Target, a DUF4864 domain-containing protein: MRRAVCGLLLALLSFTTTAQVPAADAAAVRQVIEAQIDAFRKDDAARAFSYATAGIRTTFGTAENFMEMVRTQYAAVYRPRSVAFDAPIPLDDDALVQPVRLTDADGRAWIALYPMQRGADGVWRTNGCQLRRLGQET

Starting minibinder: QNILEKVLQLILFQPLNDEELEEQKKILAKFIAAADDDDDDDDDDDDDESKEMFAEAKKYYRIFVAIIDYFRKLQ

The two are predicted to dock like this:
Amino acid sequence: MRRAVCGLLLALLSFTTTAQVPAADAAAVRQVIEAQIDAFRKDDAARAFSYATAGIRTTFGTAENFMEMVRTQYAAVYRPRSVAFDAPIPLDDDALVQPVRLTDADGRAWIALYPMQRGADGVWRTNGCQLRRLGQET
Amino acid sequence: QNILEKVLQLILFQPLNDEELEEQKKILAKFIAAADDDDDDDDDDDDDESKEMFAEAKKYYRIFVAIIDYFRKLQ
């Protein structure tokens, strides 16, 4: 009886561990996204493009092509009225998803999910964006 | 940077609805599963490009899972 109880307790301890994003990585990711949004606000295509991963930069080819895609497909990110950061979702040491709550120019609420990647240079960059309008139920 | 990674990066910058995200996840899951089933071990003679492609597929699968699960919790 005593040995069976000890085995169960060890199994329960194994299930209580929760992964978290280190505070320094969360701060760096937030600063990158804020800087990219500031670059959008200033129509600074080259700076906005520099915050995307090397693979994204190769795919779009030019800062102008990237900015045109953001302006046409991601209006809430291009001109947000407000920006708020939720807890990042860890994937591994060099990858996470950052949820960001936005309001657009019309006051509509959105959630943007940013896949983020830390490159070999140690720098976090945006590796995509998936956007959903909040309060739009089906 | 292989062709699979280029395609997946392009997809992640397209605005996708929930059905489209789930479809991409399922395609990745099938790709990952098919590669495991066809591999009877002894793949040490596989080139580095094949190993990188599987590693990238698994990385992007986790991204799609995280995004889909988050959006489902919003509903």
């Amino acid at each position: 009886m005593r040995r069976a109880v000890c085995g169960l307790l060890l199994a329960l301890l194994s299930f209580t561990t929760t992964a978290q994003v280190p505070a320094a990585d969360a701060a760096a990711v937030r600063q990158v996204i804020e800087a990219q949004i500031d670059a959008f606000r200033k129509d600074d295509a080259a700076r906005a493009f520099s915050y995307a991963t090397a693979g994204i930069r190769t795919t779009f080819g030019t800062a102008e092509n990237f900015m045109e895609m953001v302006r046409t497909q991601y209006a809430a990110v291009y001109r947000p009225r407000s920006v708020a950061f939720d807890a990042p979702i860890p994937l591994d040491d060099d990858a996470l998803v950052q949820p960001v709550r936005l309001t657009d120019a019309d006051g509509r609420a959105w959630i943007a999910l940013y896949p983020m990647q830390r490159g070999a240079d140690g720098v976090w960059r945006t590796n995509g964006c998936q956007l959903r309008r909040l309060g739009q139920e089906t | 940077q292989n062709i699979l990674e280029k395609v997946l990066q392009l997809i992640l910058f397209q605005p996708l609805n929930d059905e489209e995200l789930e479809e991409q996840k399922k395609i990745l899951a099938k790709f990952i599963a098919a590669a495991d089933d066809d591999d009877d071990d002894d793949d040490d003679d596989d080139d580095d490009e094949s190993k990188e492609m599987f590693a990238e597929a698994k990385k992007y699968y986790r991204i799609f899972v995280a995004i889909i699960d988050y959006f489902r919790k919003l509903q």

All structures and outcomes here are computed predictions, not measurements.

## Candidate 1

P15L+N17L+I63M gives weaker predicted binding than the starting design. In the binder's first loop, leucine 15 trades proline's contact with target Q73 for Y74 and L131, and neighbouring L16 loses its backbone hydrogen bond to target Q130. Removing the rigid proline may loosen this loop, although M63 in helix 3 adds a contact with target L91. Only improvements are carried forward, so the start remains the running best.

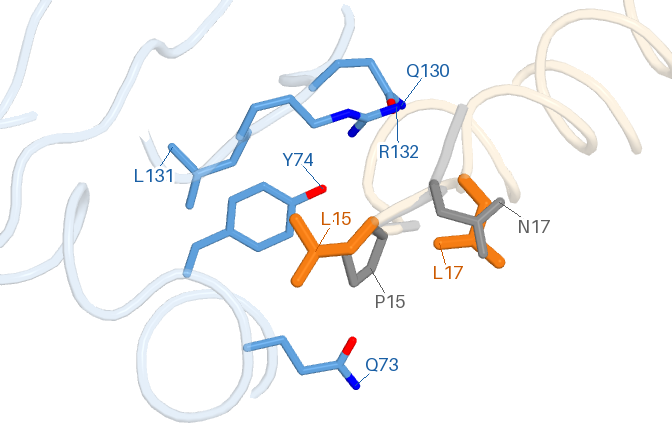
P15L+N17L, with old side chains gray, new ones orange and target Q73, Y74, Q130, L131 and R132 blue. These views use one predicted model apiece and draw its polar contacts as dashes; the discussion ignores those that don't recur across predictions.

## Candidate 2

L12K+Y60R+R62L leaves predicted binding about the same. In binder helix 1, position 12 exchanges backbone hydrogen bonds to target C129 and Q130 for packing against I56 and T59. Helix 3 loses a hydrogen bond to target N127 and a salt bridge to D92, suggesting that these links are dispensable or offset by the new packing.

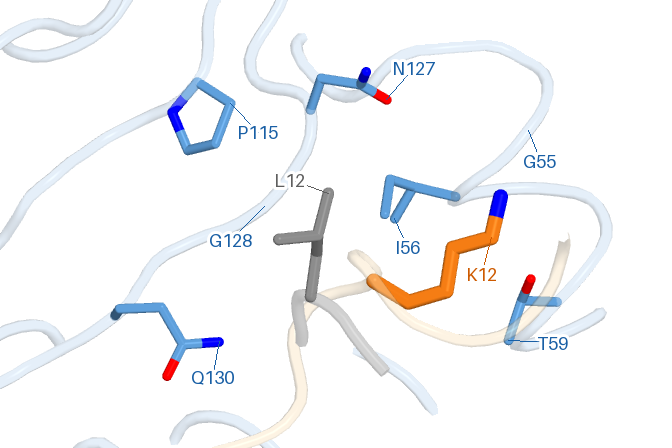
L12K with target I56, T59 and Q130.

## Candidate 3

With Q9S+R62W+A66F+Y70W, predicted binding is far weaker. The binder cannot be placed reliably, so its new contacts are unknown. Three larger aromatics on helix 3 may crowd the target strands around I89, where binder Y70 normally rests.

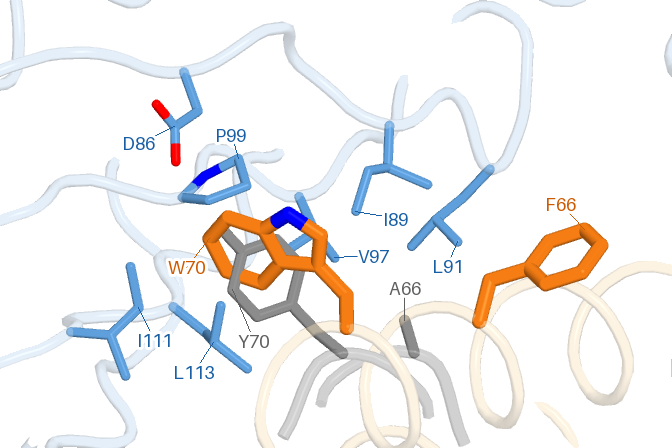
Y70W+A66F with target I89, L91, V97 and P99.

## Candidate 4

Predicted binding is essentially unchanged by K6L+F13N+K59E. The small, polar N13 in binder helix 1 keeps only target F60 and M69 from phenylalanine's broad hydrophobic patch. Gains elsewhere may compensate: binder L6 settles against target T59, and binder E59 hydrogen-bonds to target Q117.

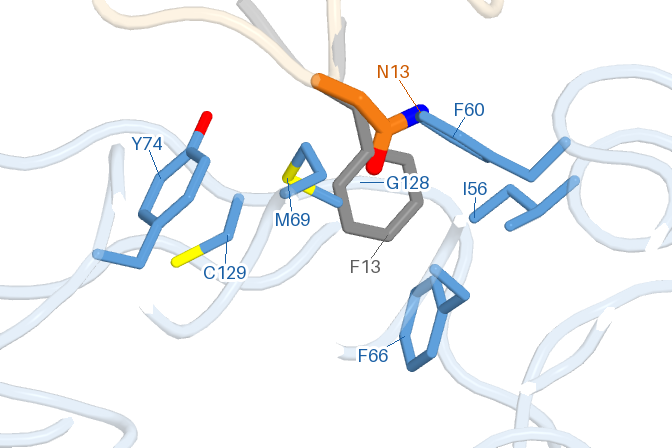
F13N with target I56, F60, F66 and M69.

## Candidate 5

L12A+Q14N+F71Y makes little difference to predicted binding. Binder A12 and N14 retain hydrogen bonds to target C129 and Q130, respectively, consistent with links made through the backbone. On helix 3, tyrosine 71 preserves an aromatic ring against target L113 and R132.

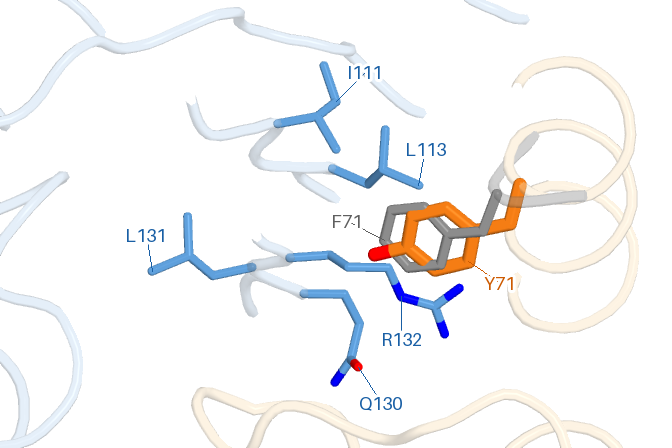
F71Y with target L113, Q130 and R132.

## Candidate 6

L10M+A66N+F71A weakens predicted binding greatly. Alanine 71 no longer reaches target L113 or Q130, plausibly leaving a gap beneath binder helix 3. Binder position 10 also leaves target T59, and the loop's L16 loses its bond to target Q130, so the cost may be shared.

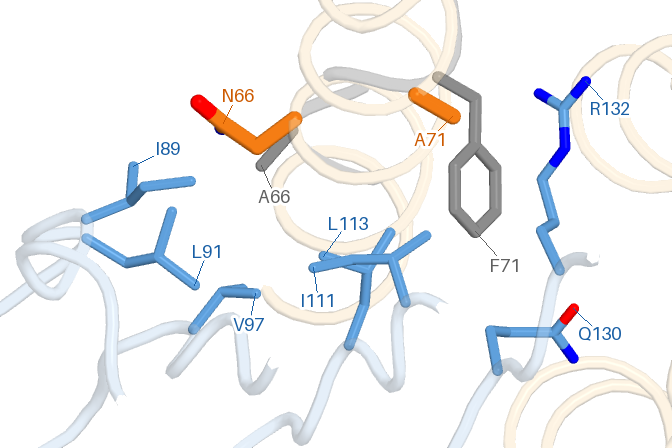
F71A+A66N with target L91, L113, Q130 and R132.

## Candidate 7

For N17D+I63A+Y70W+L74F, predicted binding is much weaker. Binder W70 covers the same hydrophobic residues as tyrosine but lacks its hydrogen bond to target D86. Binder F74 loses target L134, and binder F71 loses target Q130, suggesting that larger rings fit poorly at this end of helix 3.

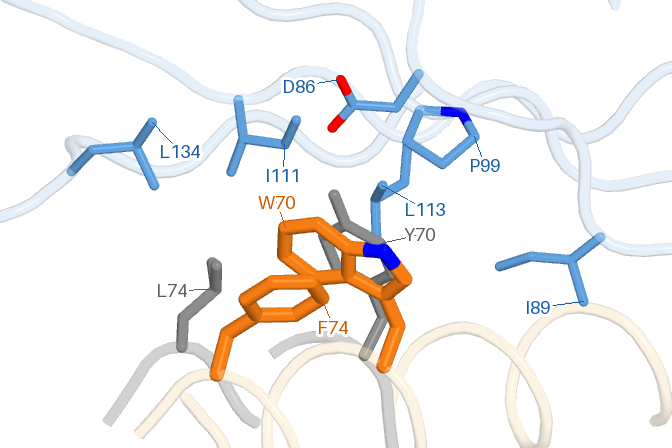
Y70W+L74F with target D86, I89, L113 and L134.

## Candidate 8

L16M+D18A+I63T+F71M roughly matches the running best in predicted binding. Binder M71 still supplies nonpolar bulk against target L113, and binder T63 stays on target P115. Helix 2 loses the salt bridge from its D18 to target R132, a loss that may be minor or balanced by new helix 1 contacts with target G55 and T59.

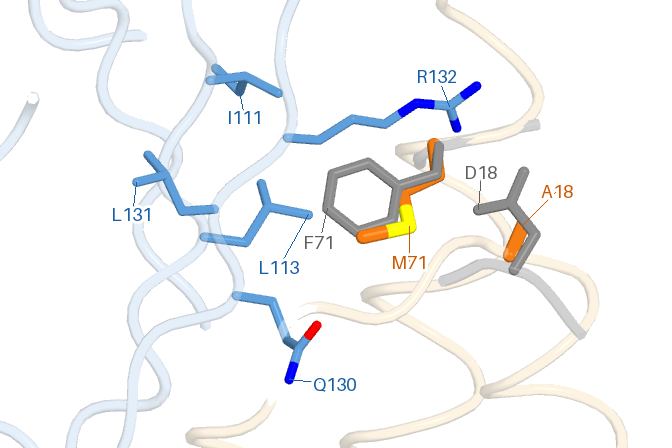
F71M+D18A with target L113, Q130 and R132.

## Candidate 9

Predicted binding is weaker with F13L+P15Y+Y60H+I63L. Binder L13 holds target I56 and F60 but gives up F66, M69 and G128, while binder Y15 shifts from target Q73 to L131 and R132. Because candidate 4 tolerates reduced packing at position 13, the missing proline or the change at 63 may also matter.

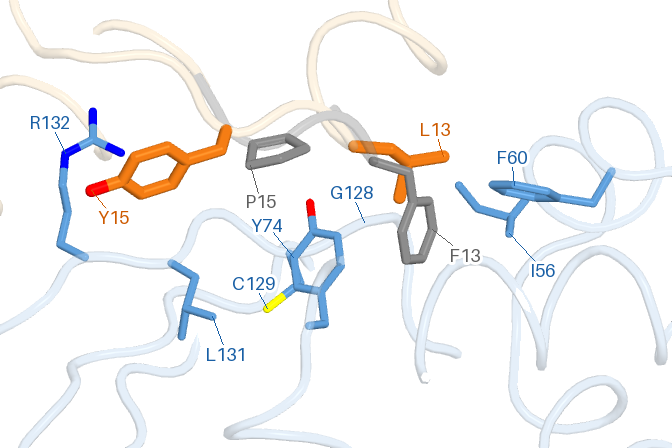
F13L+P15Y with target I56, F60, L131 and R132.

## Candidate 10

L16Y+Y60L+Y70I results in weaker predicted binding. The shorter binder I70 picks up target V97 but loses P99, I111 and the hydrogen bond to D86, suggesting that tyrosine's reach suits these strands. In the binder loop, Y16 also drops the backbone bond to target Q130.

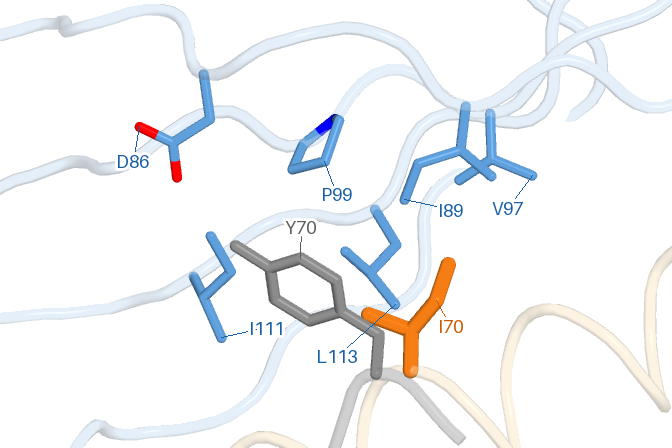
Y70I with target D86, V97, P99 and I111.

## Candidate 11

L12A+F13M+Y60F makes predicted binding stronger and becomes the running best. Binder A12 and M13 both lie against target F60, while helix 1 gains packing on target G55, I56 and T59 through its L8 and Q9. A small residue beside a flexible one may let that helix resettle. However, all three mutated positions lose hydrogen bonds, so the contacts do not fully explain the gain.

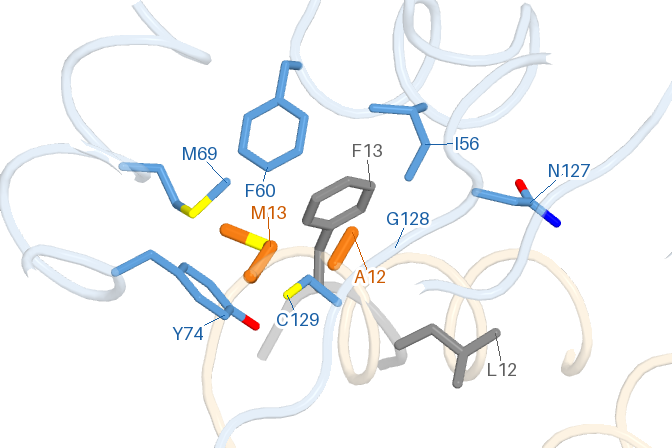
F13M+L12A with target I56, F60, M69 and C129.

## Candidate 12

Added to the new running best, A12E+N17Q+L21A makes predicted binding far weaker. No dependable bound arrangement emerges. Glutamate 12 may bury a negative charge beside target F60, and alanine 21 removes the helix 2 side chain that rests on target Q130.

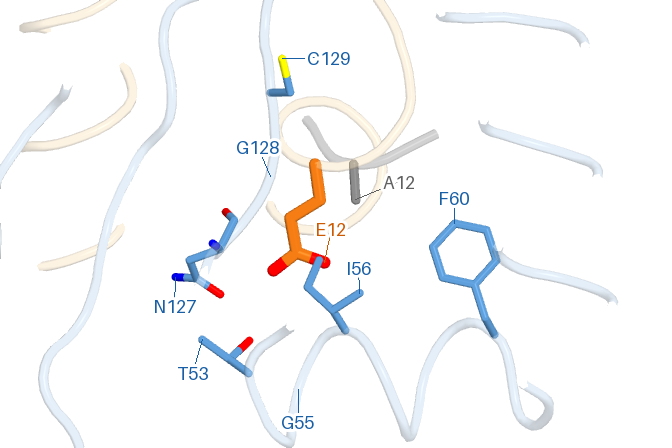
A12E, laid onto the earlier design's pose, with target I56, F60 and C129.

## Candidate 13

Predicted binding becomes much weaker with L8Y+L16P+F71D. Proline has no backbone NH to donate, and binder position 16 loses its bonds to target Q130 and R132, while the loop's Q14 loses its bonds too. Binder D71 forms a salt bridge with target R132 but abandons L113. Neither that charge pair nor binder Y8's added contact with target T59 appears to compensate.

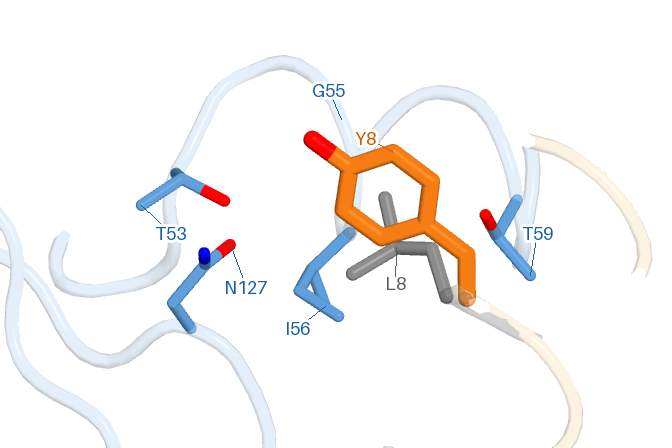
L8Y with target G55, I56 and T59.

## Candidate 14

I11V+L16Y+N17W+L74Y sharply weakens predicted binding. Binder V11 loses backbone pairing with target C129, and binder Y16 exchanges its bonds to target Q130 and R132 for packing on W110. Adjacent bulky aromatics may reshape the loop unfavorably, despite a new backbone bond from its P15 to target L131.

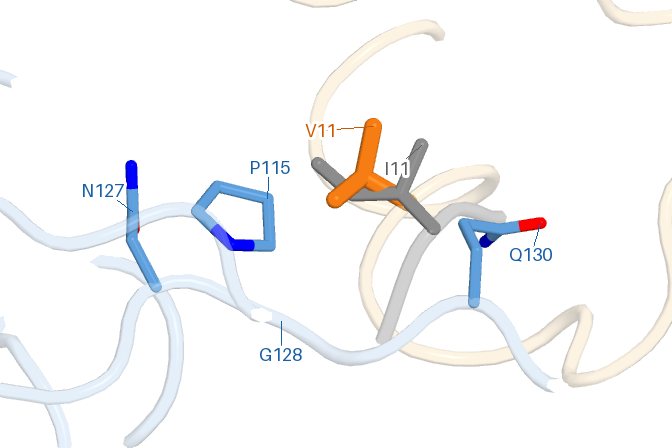
I11V with target P115, N127, G128 and Q130.

## Candidate 15

With A12T+D18E+F60V, predicted binding is weaker. Binder T12 extends its packing to target I56 and G128, but binder I11 loses backbone pairing with target C129, perhaps displaced by its branched neighbour. Binder E18 keeps its charge yet loses the salt bridge to target R132.

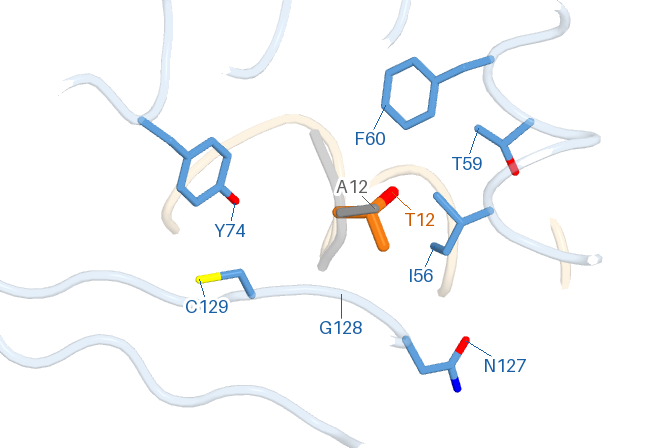
A12T with target I56, F60, G128 and C129.

## Candidate 16

L10K+I11H+D18Q+I63K yields far weaker predicted binding. Binder H11 loses the backbone bond to target C129, and binder Q18 reduces the salt bridge with target R132 to a hydrogen bond. On helix 3, K63 brings a charge against the target's nonpolar L91 and P115, which is probably unfavorable.

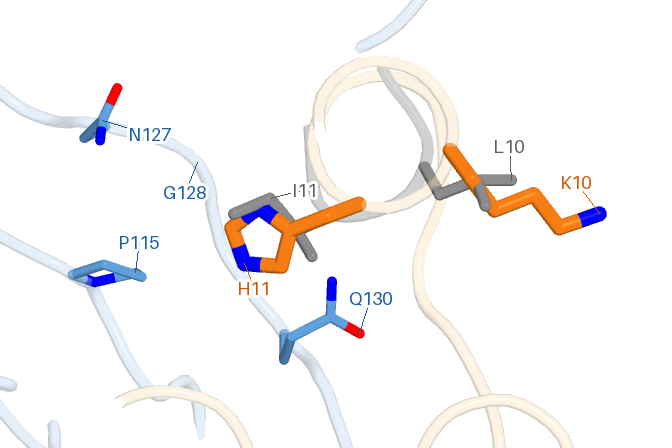
I11H+L10K with target P115, N127, G128 and Q130.

## Candidate 17

Q1P+Q9S+L10K+Q14T gives stronger predicted binding and is carried forward. Binder helix 1 appears to shift: its small S9 replaces its L8 against target G55 and I56, while its E5, K6 and K10 line target G55, T58 and T59. Backbone pairing with target C129 passes from binder I11 to A12, and binder T14 keeps the bond to target Q130. Q9S and L10K also occur in candidates predicted to bind far more weakly, so no single mutation can be credited.

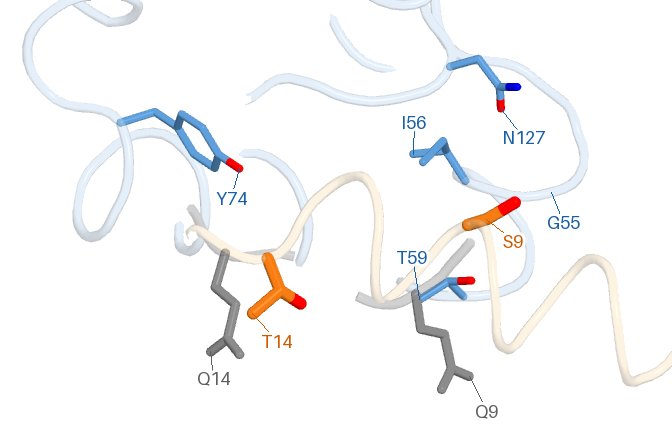
Q9S+Q14T, with the old binder laid onto the new pose, beside target G55, I56, T59 and Y74.

## The best design and the target's preferences

The best design overall combines L12A+F13M+Y60F with Q1P+Q9S+L10K+Q14T. Its interface is modelled confidently, and its predicted binding is stronger than the start's.

Final sequence: PNILEKVLSKIAMTPLNDEELEEQKKILAKFIAAADDDDDDDDDDDDDESKEMFAEAKKFYRIFVAIIDYFRKLQ

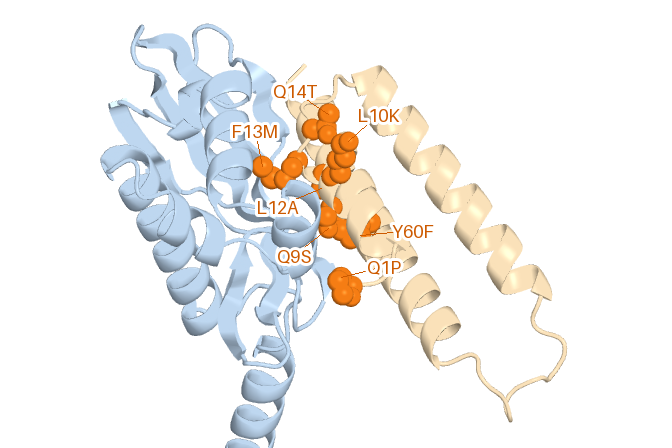
The final complex, with the target pale blue, the binder pale orange and side chains that differ from the start as orange spheres.

Because mutations always come in groups, preferences at single positions are inferences. In binder helix 1, the predictions favor small residues at 9 and 12, close to target G55 and C129, together with a flexible, hydrophobic methionine at 13 against target I56, F60, M69 and Y74. They also favor backbone hydrogen bonds from binder positions 12, 14 and 16 to the target stretch containing C129, Q130 and R132, with proline at 15 and leucine or methionine at 16.

On binder helix 3, the predictions favor nonpolar cover for the target's strands and adjoining loop: isoleucine at 63 on P115, isoleucine at 67 on L113, tyrosine at 70 across I89, P99, I111 and L113, and leucine at 74 on L134. Position 71 accepts phenylalanine, tyrosine or methionine against target L113. The salt bridges from binder D18 and R62 each appear more expendable.

Binder changes to avoid, given the weaker predicted binding that accompanies them, include glutamate at 12, replacement of I11 or P15, proline or tyrosine at 16, lysine at 63, tryptophan or isoleucine at 70, and alanine or aspartate at 71.